# Reshaping an antibody Fv against a sulfur carrier protein

A lone tyrosine stands out from a β-strand of the molybdopterin synthase sulfur carrier subunit of Desulfosporosinus sp. It shares our target site with a hydrophobic patch, several lysines and the C-terminal tail.

Target: MIKVKIQLYAWLEKFTPAGEKIFEIELQLDSTVLDLIAKLNLPAEKVTLIIINGTQQKKKAILRDGDEVKLFPLIAGG

Starting Fv: VH: QVQLVQSGAEVKKPGSSVKVSCKASGYLSSTDPINWVRQAPGQGLEWMGWIIIDDGVPYYNPKFKGRVTITADKSTSTAYMELSSLRSEDTAVYYCARSDESLRLDYWGQGTTVTVSS VL: DIVMTQSPDSLAVSLGERATINCRSSQSLLYSDGENILEWYQQKPGQPPKLLIYKASNRFSGVPDRFSGSGSGTDFTLTISSLQAEDVAVYYCFHGDWSSMTFGGGTKVEIK

Predicted structure:
Amino acid sequence: MIKVKIQLYAWLEKFTPAGEKIFEIELQLDSTVLDLIAKLNLPAEKVTLIIINGTQQKKKAILRDGDEVKLFPLIAGG
Amino acid sequence: QVQLVQSGAEVKKPGSSVKVSCKASGYLSSTDPINWVRQAPGQGLEWMGWIIIDDGVPYYNPKFKGRVTITADKSTSTAYMELSSLRSEDTAVYYCARSDESLRLDYWGQGTTVTVSS
Amino acid sequence: DIVMTQSPDSLAVSLGERATINCRSSQSLLYSDGENILEWYQQKPGQPPKLLIYKASNRFSGVPDRFSGSGSGTDFTLTISSLQAEDVAVYYCFHGDWSSMTFGGGTKVEIK
């Protein structure tokens, strides 16, 4: 299991636990960003920018324990 | 209402660096980016990058990556753009502009003229 | 990267006449929800740009009715139905998403 820190931006913010800005989630070892999006019940096609530890990444990127993940939606489609 | 106030005009020599500030006052959401946009004399607008002041992590236009550094100071609500290894082609007006939640550029700074000449 | 191409580069129009400005993007700006993420900005001499049109066709607050936007996908048009003296400016199309922010080259509108 790995733990990652998540921040959701723009209209994705409504999927954040109440009273939090950054939250943690547990994933299986070798989980991808796409797996994270699915676990969060987010529409994968509506996530357009992924920043992991300050660097842009693709949905196929493999997550590591302690990663800080920022997800930004398509501007339209909120 | 948001107001963006930029630092004053600068005259620089080739090879030096310039750092322009953009202070935001009024309401700025913690997720609203501040963009940097430049305009050379008689030329169009060119987007350089953005930063969200609250988290301090910039996103760059690849054209400028390696020469531009965008930073922020959350305590003063100020964004900074530093351009290094200046050339005469970098002579331009540099604007900061706020993106709202729809990434519309609705508030602009007054512009900062940077002149690079020997 | 998305490339935004405007035409013409400049346009001279008589007062009260119609001005038409075109913008073409290298990729579709039509999103799956049916929205086109394209904006038009006006920049008058010596001023920063101002937002005119968002989502291809919606006028921003305070923008006169003579300004209208149309188009979808890769081809977009800004129309000034009856040019006024105060409309002398450079007009830019713009695409803004978190990972892609790009201006067109601009179209200068002058009075003939």
């Amino acid at each position: 299991m790995i733990k990652v820190k998540i921040q959701l931006y723009a209209w994705l913010e409504k999927f954040t636990p109440a009273g939090e800005k950054i939250f943690e989630i547990e994933l299986q070892l070798d989980s991808t960003v796409l797996d994270l999006i699915a676990k969060l019940n987010l529409p994968a096609e509506k996530v357009t920018l992924i920043i992991i530890n300050g660097t842009q990444q693709k949905k196929k990127a493999i997550l590591r324990d302690g990663d800080e993940v920022k997800l930004f939606p398509l501007i339209a489609g909120g | 209402q948001v107001q963006l106030v930029q630092s004053g005009a600068e005259v620089k020599k080739p090879g030096s660096s310039v750092k322009v500030s953009c202070k935001a006052s009024g309401y700025l959401s913690s997720t609203d980016p501040i963009n940097w946009v430049r305009q050379a004399p008689g030329q169009g607008l060119e987007w350089m990058g953005w930063i969200i002041i609250d988290d301090g992590v910039p996103y760059y236009n690849p054209k400028f990556k390696g020469r531009v550094t965008i930073t922020a100071d959350k305590s003063t609500s100020t964004a900074y753009m530093e351009l290094s290894s200046l050339r005469s082609e970098d002579t331009a007006v540099y604007y900061c502009a706020r993106s709202d939640e729809s990434l519309r550029l609705d508030y602009w700074g007054q512009g900062t003229t940077v002149t690079v000449s020997s | 990267d998305i490339v935004m191409t405007q035409s013409p580069d400049s346009l001279a129009v008589s007062l009260g006449e119609r001005a038409t400005i075109n913008c073409r993007s290298s990729q579709s700006l039509l999103y799956s929800d049916g929205e086109n993420i394209l904006e038009w900005y006006q920049q008058k001499p010596g001023q920063p740009p101002k937002l005119l049109i968002y989502k291809a066709s919606n006028r921003f607050s305070g923008v006169p009715d003579r300004f209208s936007g149309s188009g979808s996908g890769t081809d977009f048009t800004l129309t000034i139905s009856s040019l006024q003296a105060e409309d002398v400016a450079v007009y830019y199309c713009f695409h803004g998403d978190w990972s892609s922010m790009t201006f067109g080259g601009g179209t200068k509108v002058e009075i003939k």

Numbering is sequential along each chain. Every structure and outcome here is a prediction, with no affinity measurement behind it.

## 1. Heavy-chain D55W with light-chain D33Y and S99R

These replacements rank far worse than the start and leave no reliable pose. Originally, heavy-chain D55 hydrogen-bonds to target Y9 and pairs with K70, light-chain D33 holds the target's tail at A76 and G77, and light-chain S99 touches target L49. Added bulk and lost negative charge are both plausible culprits.

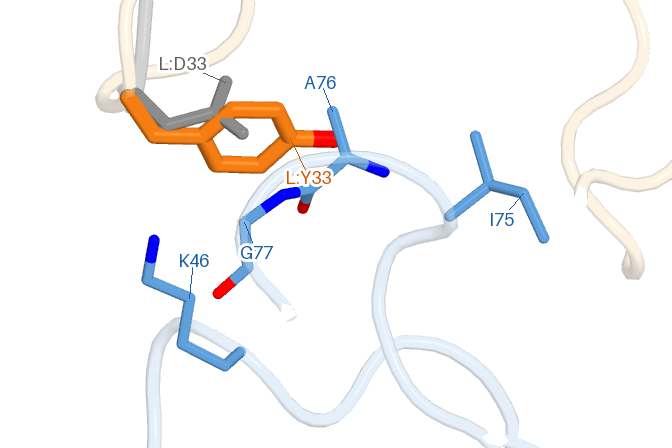
Light-chain D33Y, laid onto the earlier pose, has its old side chain in gray and its new one in orange, with target K46, I75, A76 and G77 in blue. Dashes in these pictures mark polar contacts in a single prediction; the text counts only contacts that most of the models share.

## 2. Heavy-chain T31I and V57I with light-chain Y31W

This trio comes out far behind in the prediction. The original residues rest against target Y9, G54 and the L74–A76 stretch, respectively. Each replacement is larger, so crowding is possible, but the variant cannot be placed confidently enough to tell.

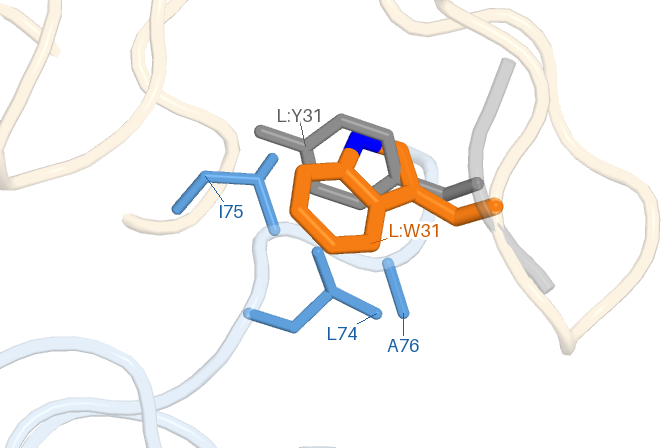
Light-chain Y31W is shown with target L74, I75 and A76.

## 3. Light-chain I37Y

With I37Y the modelled interface improves, giving a new best design so far. The tyrosine covers target I75 and A76, as the isoleucine did, but now light-chain Y31 and D97 also meet target I75, with D97 hydrogen-bonding to its backbone. I suspect the broader ring seats the tail better, outweighing a lost salt bridge between heavy-chain D54 and target K21.

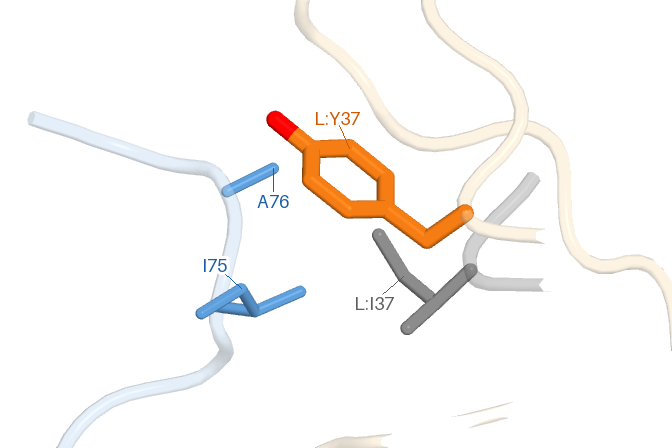
Light-chain I37Y appears beside target I75 and A76.

## 4. Light-chain E35D

E35D leaves the ranking essentially unchanged and is not kept. Although the glutamate touches target A76 in the starting design, neither acid makes a lasting contact now, which probably explains the indifference to length.

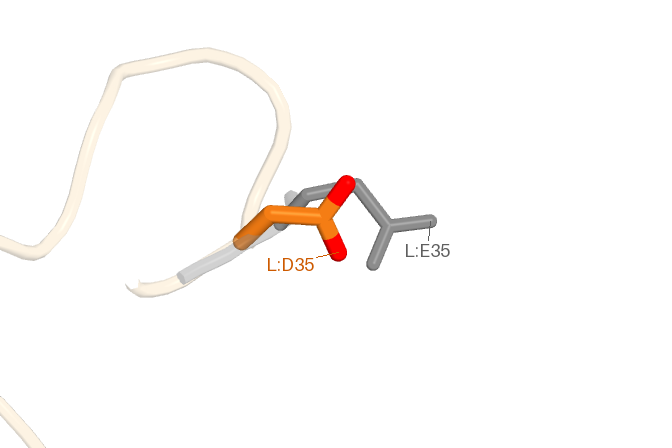
Light-chain E35D has no target residue close enough to draw.

## 5. Heavy-chain D55Q

D55Q is inferior by the score, so aspartate stays. Glutamine retains the hydrogen bond to target Y9 and even adds packing there, so the contacts do not explain the decline. Negative charge may matter near target K70 and K21, even though heavy-chain D55 has no steady salt bridge in the best design so far.

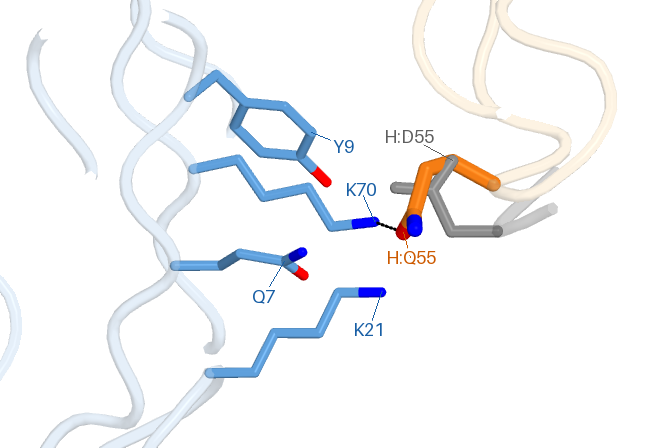
Heavy-chain D55Q is drawn with target Q7, Y9, K21 and K70.

## 6. Heavy-chain T31V and Y59S with light-chain W98F

The combination is expected to be a much weaker binder, and its pose is uncertain. Beforehand, heavy-chain T31 meets target Y9, heavy-chain Y59 meets target L49 and Q56, and light-chain W98 spans target A10, L49, F72 and P73. Shrinking both aromatics probably uncovers the hydrophobic patch, though the effects cannot be separated.

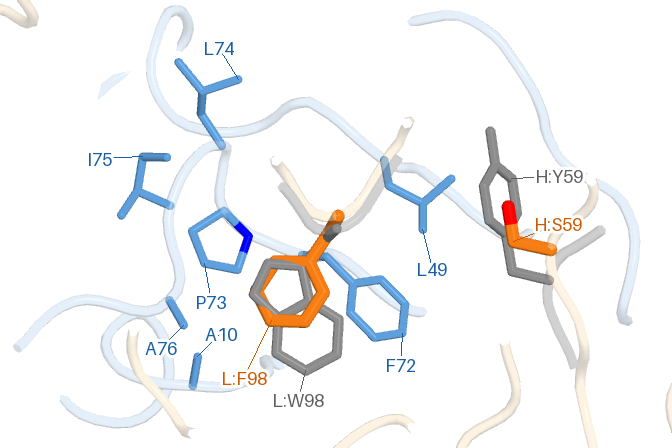
Light-chain W98F and heavy-chain Y59S appear with target A10, L49, F72, P73, L74, I75 and A76.

## 7. Light-chain D33E

D33E comes out level with the best design so far and is set aside. The longer acid trades packing against target A76 for a salt bridge to K46, while heavy-chain D54 regains target K21. The gains and the loss may simply cancel.

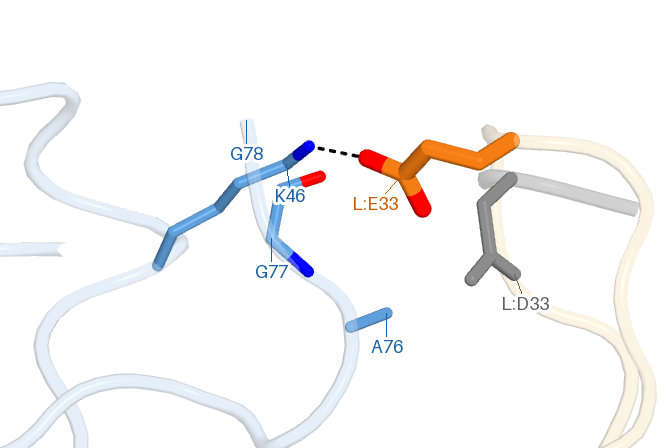
Light-chain D33E is shown with target K46, A76, G77 and G78.

## 8. Heavy-chain S102Q

The prediction hardly moves with S102Q, and serine remains. Either residue at this CDR-H3 position only grazes target I75. The salt bridge from heavy-chain D54 to target K21 returns, again without benefit, suggesting that it is worth little.

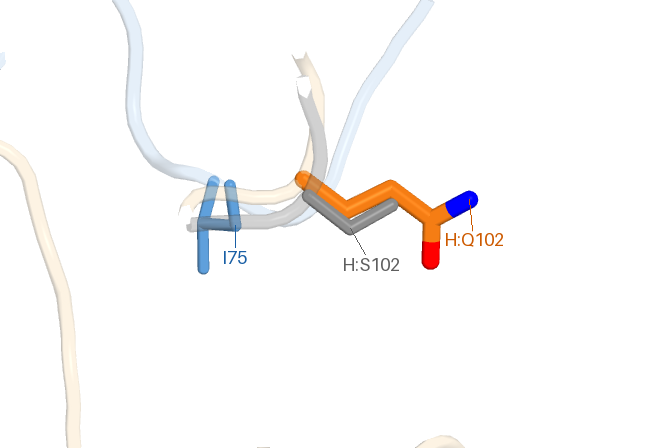
Heavy-chain S102Q is drawn with target I75.

## 9. Light-chain S32D

S32D comes out ahead in the prediction and is carried forward. The serine's hydrogen bond to target K46 becomes a salt bridge. Unlike light-chain D33E, this replacement pairs with the lysine without surrendering a contact on the tail, which may be why it helps.

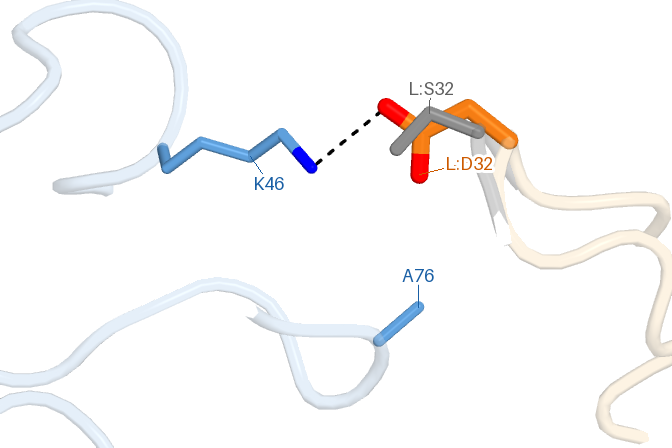
Light-chain S32D appears with target K46 and A76.

## 10. Heavy-chain T31G and I52M with light-chain Y37F

The modelled interface deteriorates with this set. In the heavy chain, G31 loses target Y9, M52 keeps target Y9 but loses F72, and W50 lets go of target L49. Light-chain F37 still covers target I75 and A76. The lost packing points toward the heavy chain, although the missing tyrosine hydroxyl could also count.

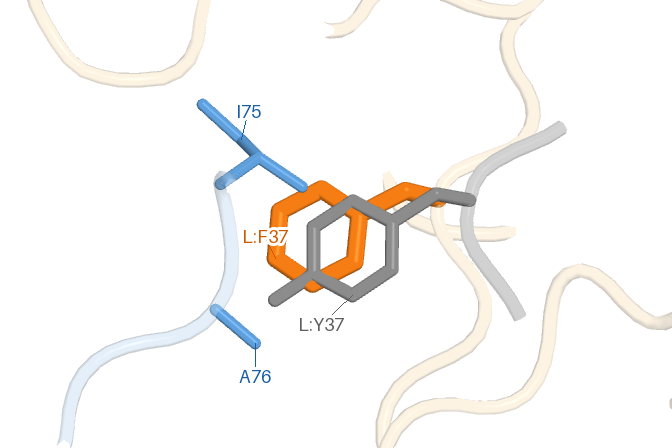
Light-chain Y37F is shown beside target I75 and A76.

## 11. Heavy-chain E101Q with light-chain Y31R and Y37F

Together these are far inferior by the score. Heavy-chain Q101 gains a backbone hydrogen bond to target A10, and light-chain F37 extends its reach to target G77. However, light-chain R31 keeps only target L74 from the tyrosine's packing across L74–A76. It hydrogen-bonds to the target I75 backbone, while light-chain D97 loses that bond and its own packing on the tail. My inference is that the new contacts cannot repay this disturbed grip.

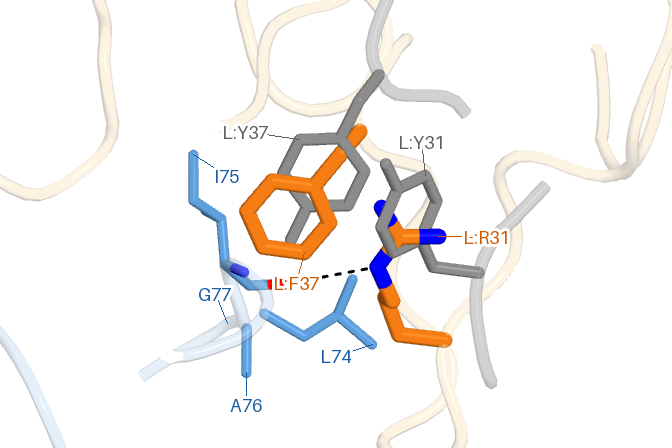
Light-chain Y31R and Y37F are drawn with target L74, I75, A76 and G77.

## 12. Heavy-chain Y59G

Y59G ranks worse and is dropped. The ring lies against target L49 and Q56, and glycine offers nothing in its place. Heavy-chain T31 also loses target Y9, so the tyrosine may steady more than its own corner of the interface.

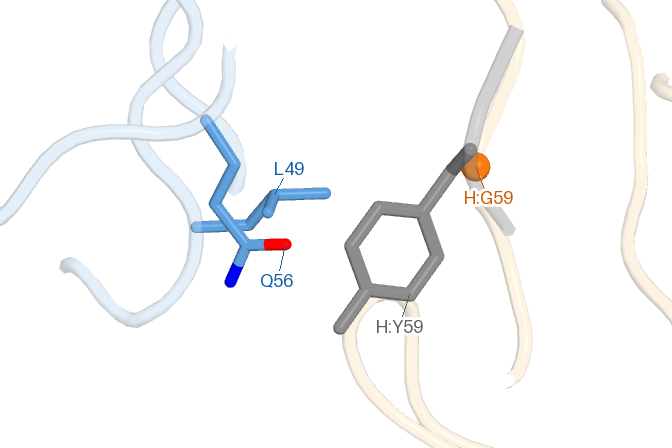
Heavy-chain Y59G appears with target L49 and Q56.

## 13. Heavy-chain T31S, D54Y and P58K

This set is superior by the score and becomes the best design so far. Position 31 exchanges packing on target Y9 for a hydrogen bond to E13, while the new tyrosine and lysine merely brush target K21 and I51, respectively.

Their heavy-chain neighbours gain more: S30 hydrogen-bonds to target K21, D55 bonds to target Q7, and V57 settles against target Y9. Some packing on target L49, F72 and L74 is lost. The loops seem to reseat around the tyrosine's strand, but no single replacement can take the credit.

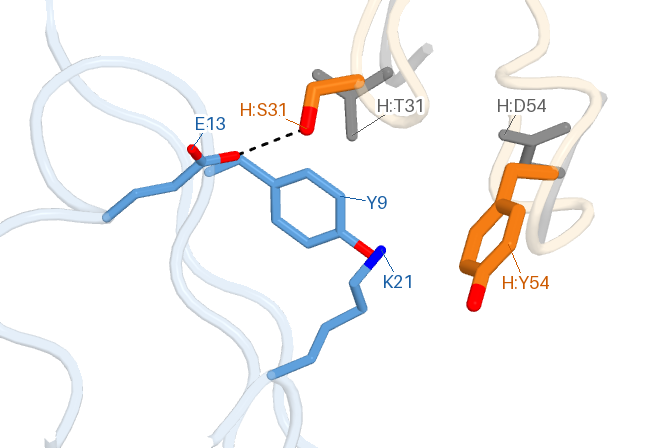
Heavy-chain T31S and D54Y are shown with target Y9, E13 and K21.

## 14. Light-chain W98K

W98K is expected to make a far weaker binder, with no dependable pose, so tryptophan stays. Its indole lies across target A10, F72 and P73. A flexible, charged lysine is presumably a poor substitute on that nonpolar surface.

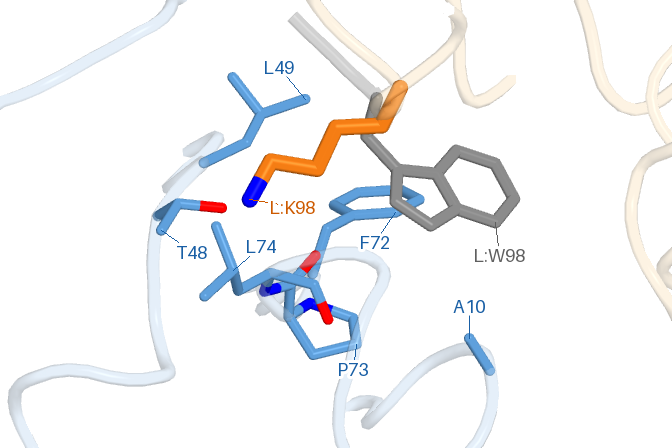
Light-chain W98K is laid onto the earlier pose with target A10, T48, L49, F72, P73 and L74.

## 15. Light-chain D32E

D32E ranks about the same, and aspartate is retained. Both acids form the salt bridge to target K46, so charge appears to matter more than reach.

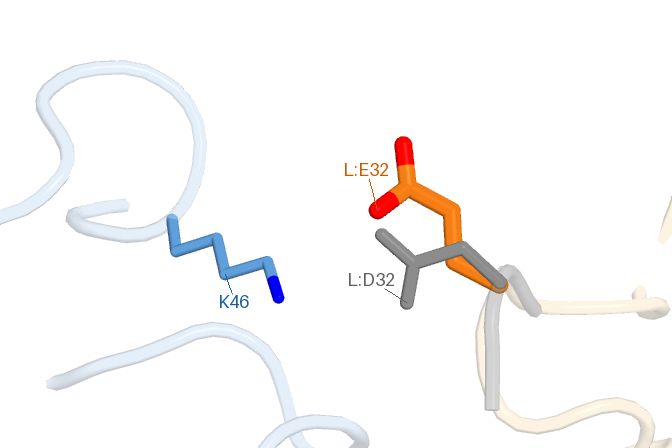
Light-chain D32E is drawn with target K46.

## What this target wants

The overall best design carries light-chain S32D and I37Y with heavy-chain T31S, D54Y and P58K. It ranks far better than the start, and its interface is confidently modelled.

Final Fv: VH: QVQLVQSGAEVKKPGSSVKVSCKASGYLSSSDPINWVRQAPGQGLEWMGWIIIYDGVKYYNPKFKGRVTITADKSTSTAYMELSSLRSEDTAVYYCARSDESLRLDYWGQGTTVTVSS VL: DIVMTQSPDSLAVSLGERATINCRSSQSLLYDDGENYLEWYQQKPGQPPKLLIYKASNRFSGVPDRFSGSGSGTDFTLTISSLQAEDVAVYYCFHGDWSSMTFGGGTKVEIK

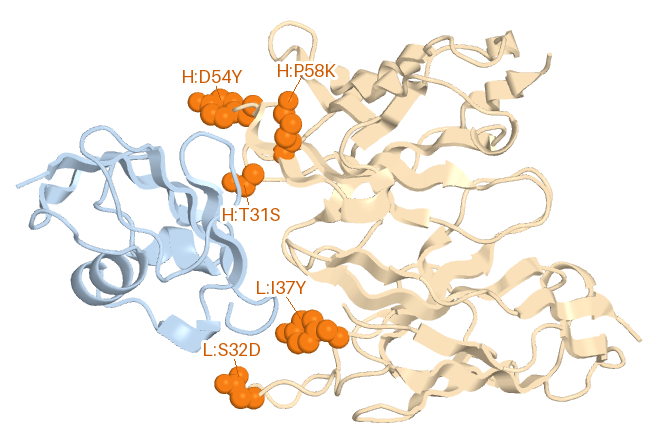
The whole final complex shows the target in pale blue and the binder in pale orange, with side chains that differ from the start as orange spheres.

The predictions favor aromatic cover for the target's hydrophobic surface: light-chain W98 over target A10, F72 and P73, and heavy-chain Y59 over target L49. The target's tail, around I75 and A76, is best held by light-chain tyrosines 31 and 37, with light-chain D97 bonding to its backbone.

Acids are favored at light-chain 32, where either length serves target K46, and at heavy-chain 55, where aspartate meets target Q7, Y9 and K70. Nearby, heavy-chain I52 and V57 supply nonpolar packing for target Y9, and heavy-chain serines 30 and 31 supply hydrogen bonds, though none of these four is tested alone.

The models argue against putting lysine at light-chain 98, stripping the ring from heavy-chain 59 or neutralizing heavy-chain 55. Replacing light-chain Y31 also looks risky, although that evidence comes only from combined replacements.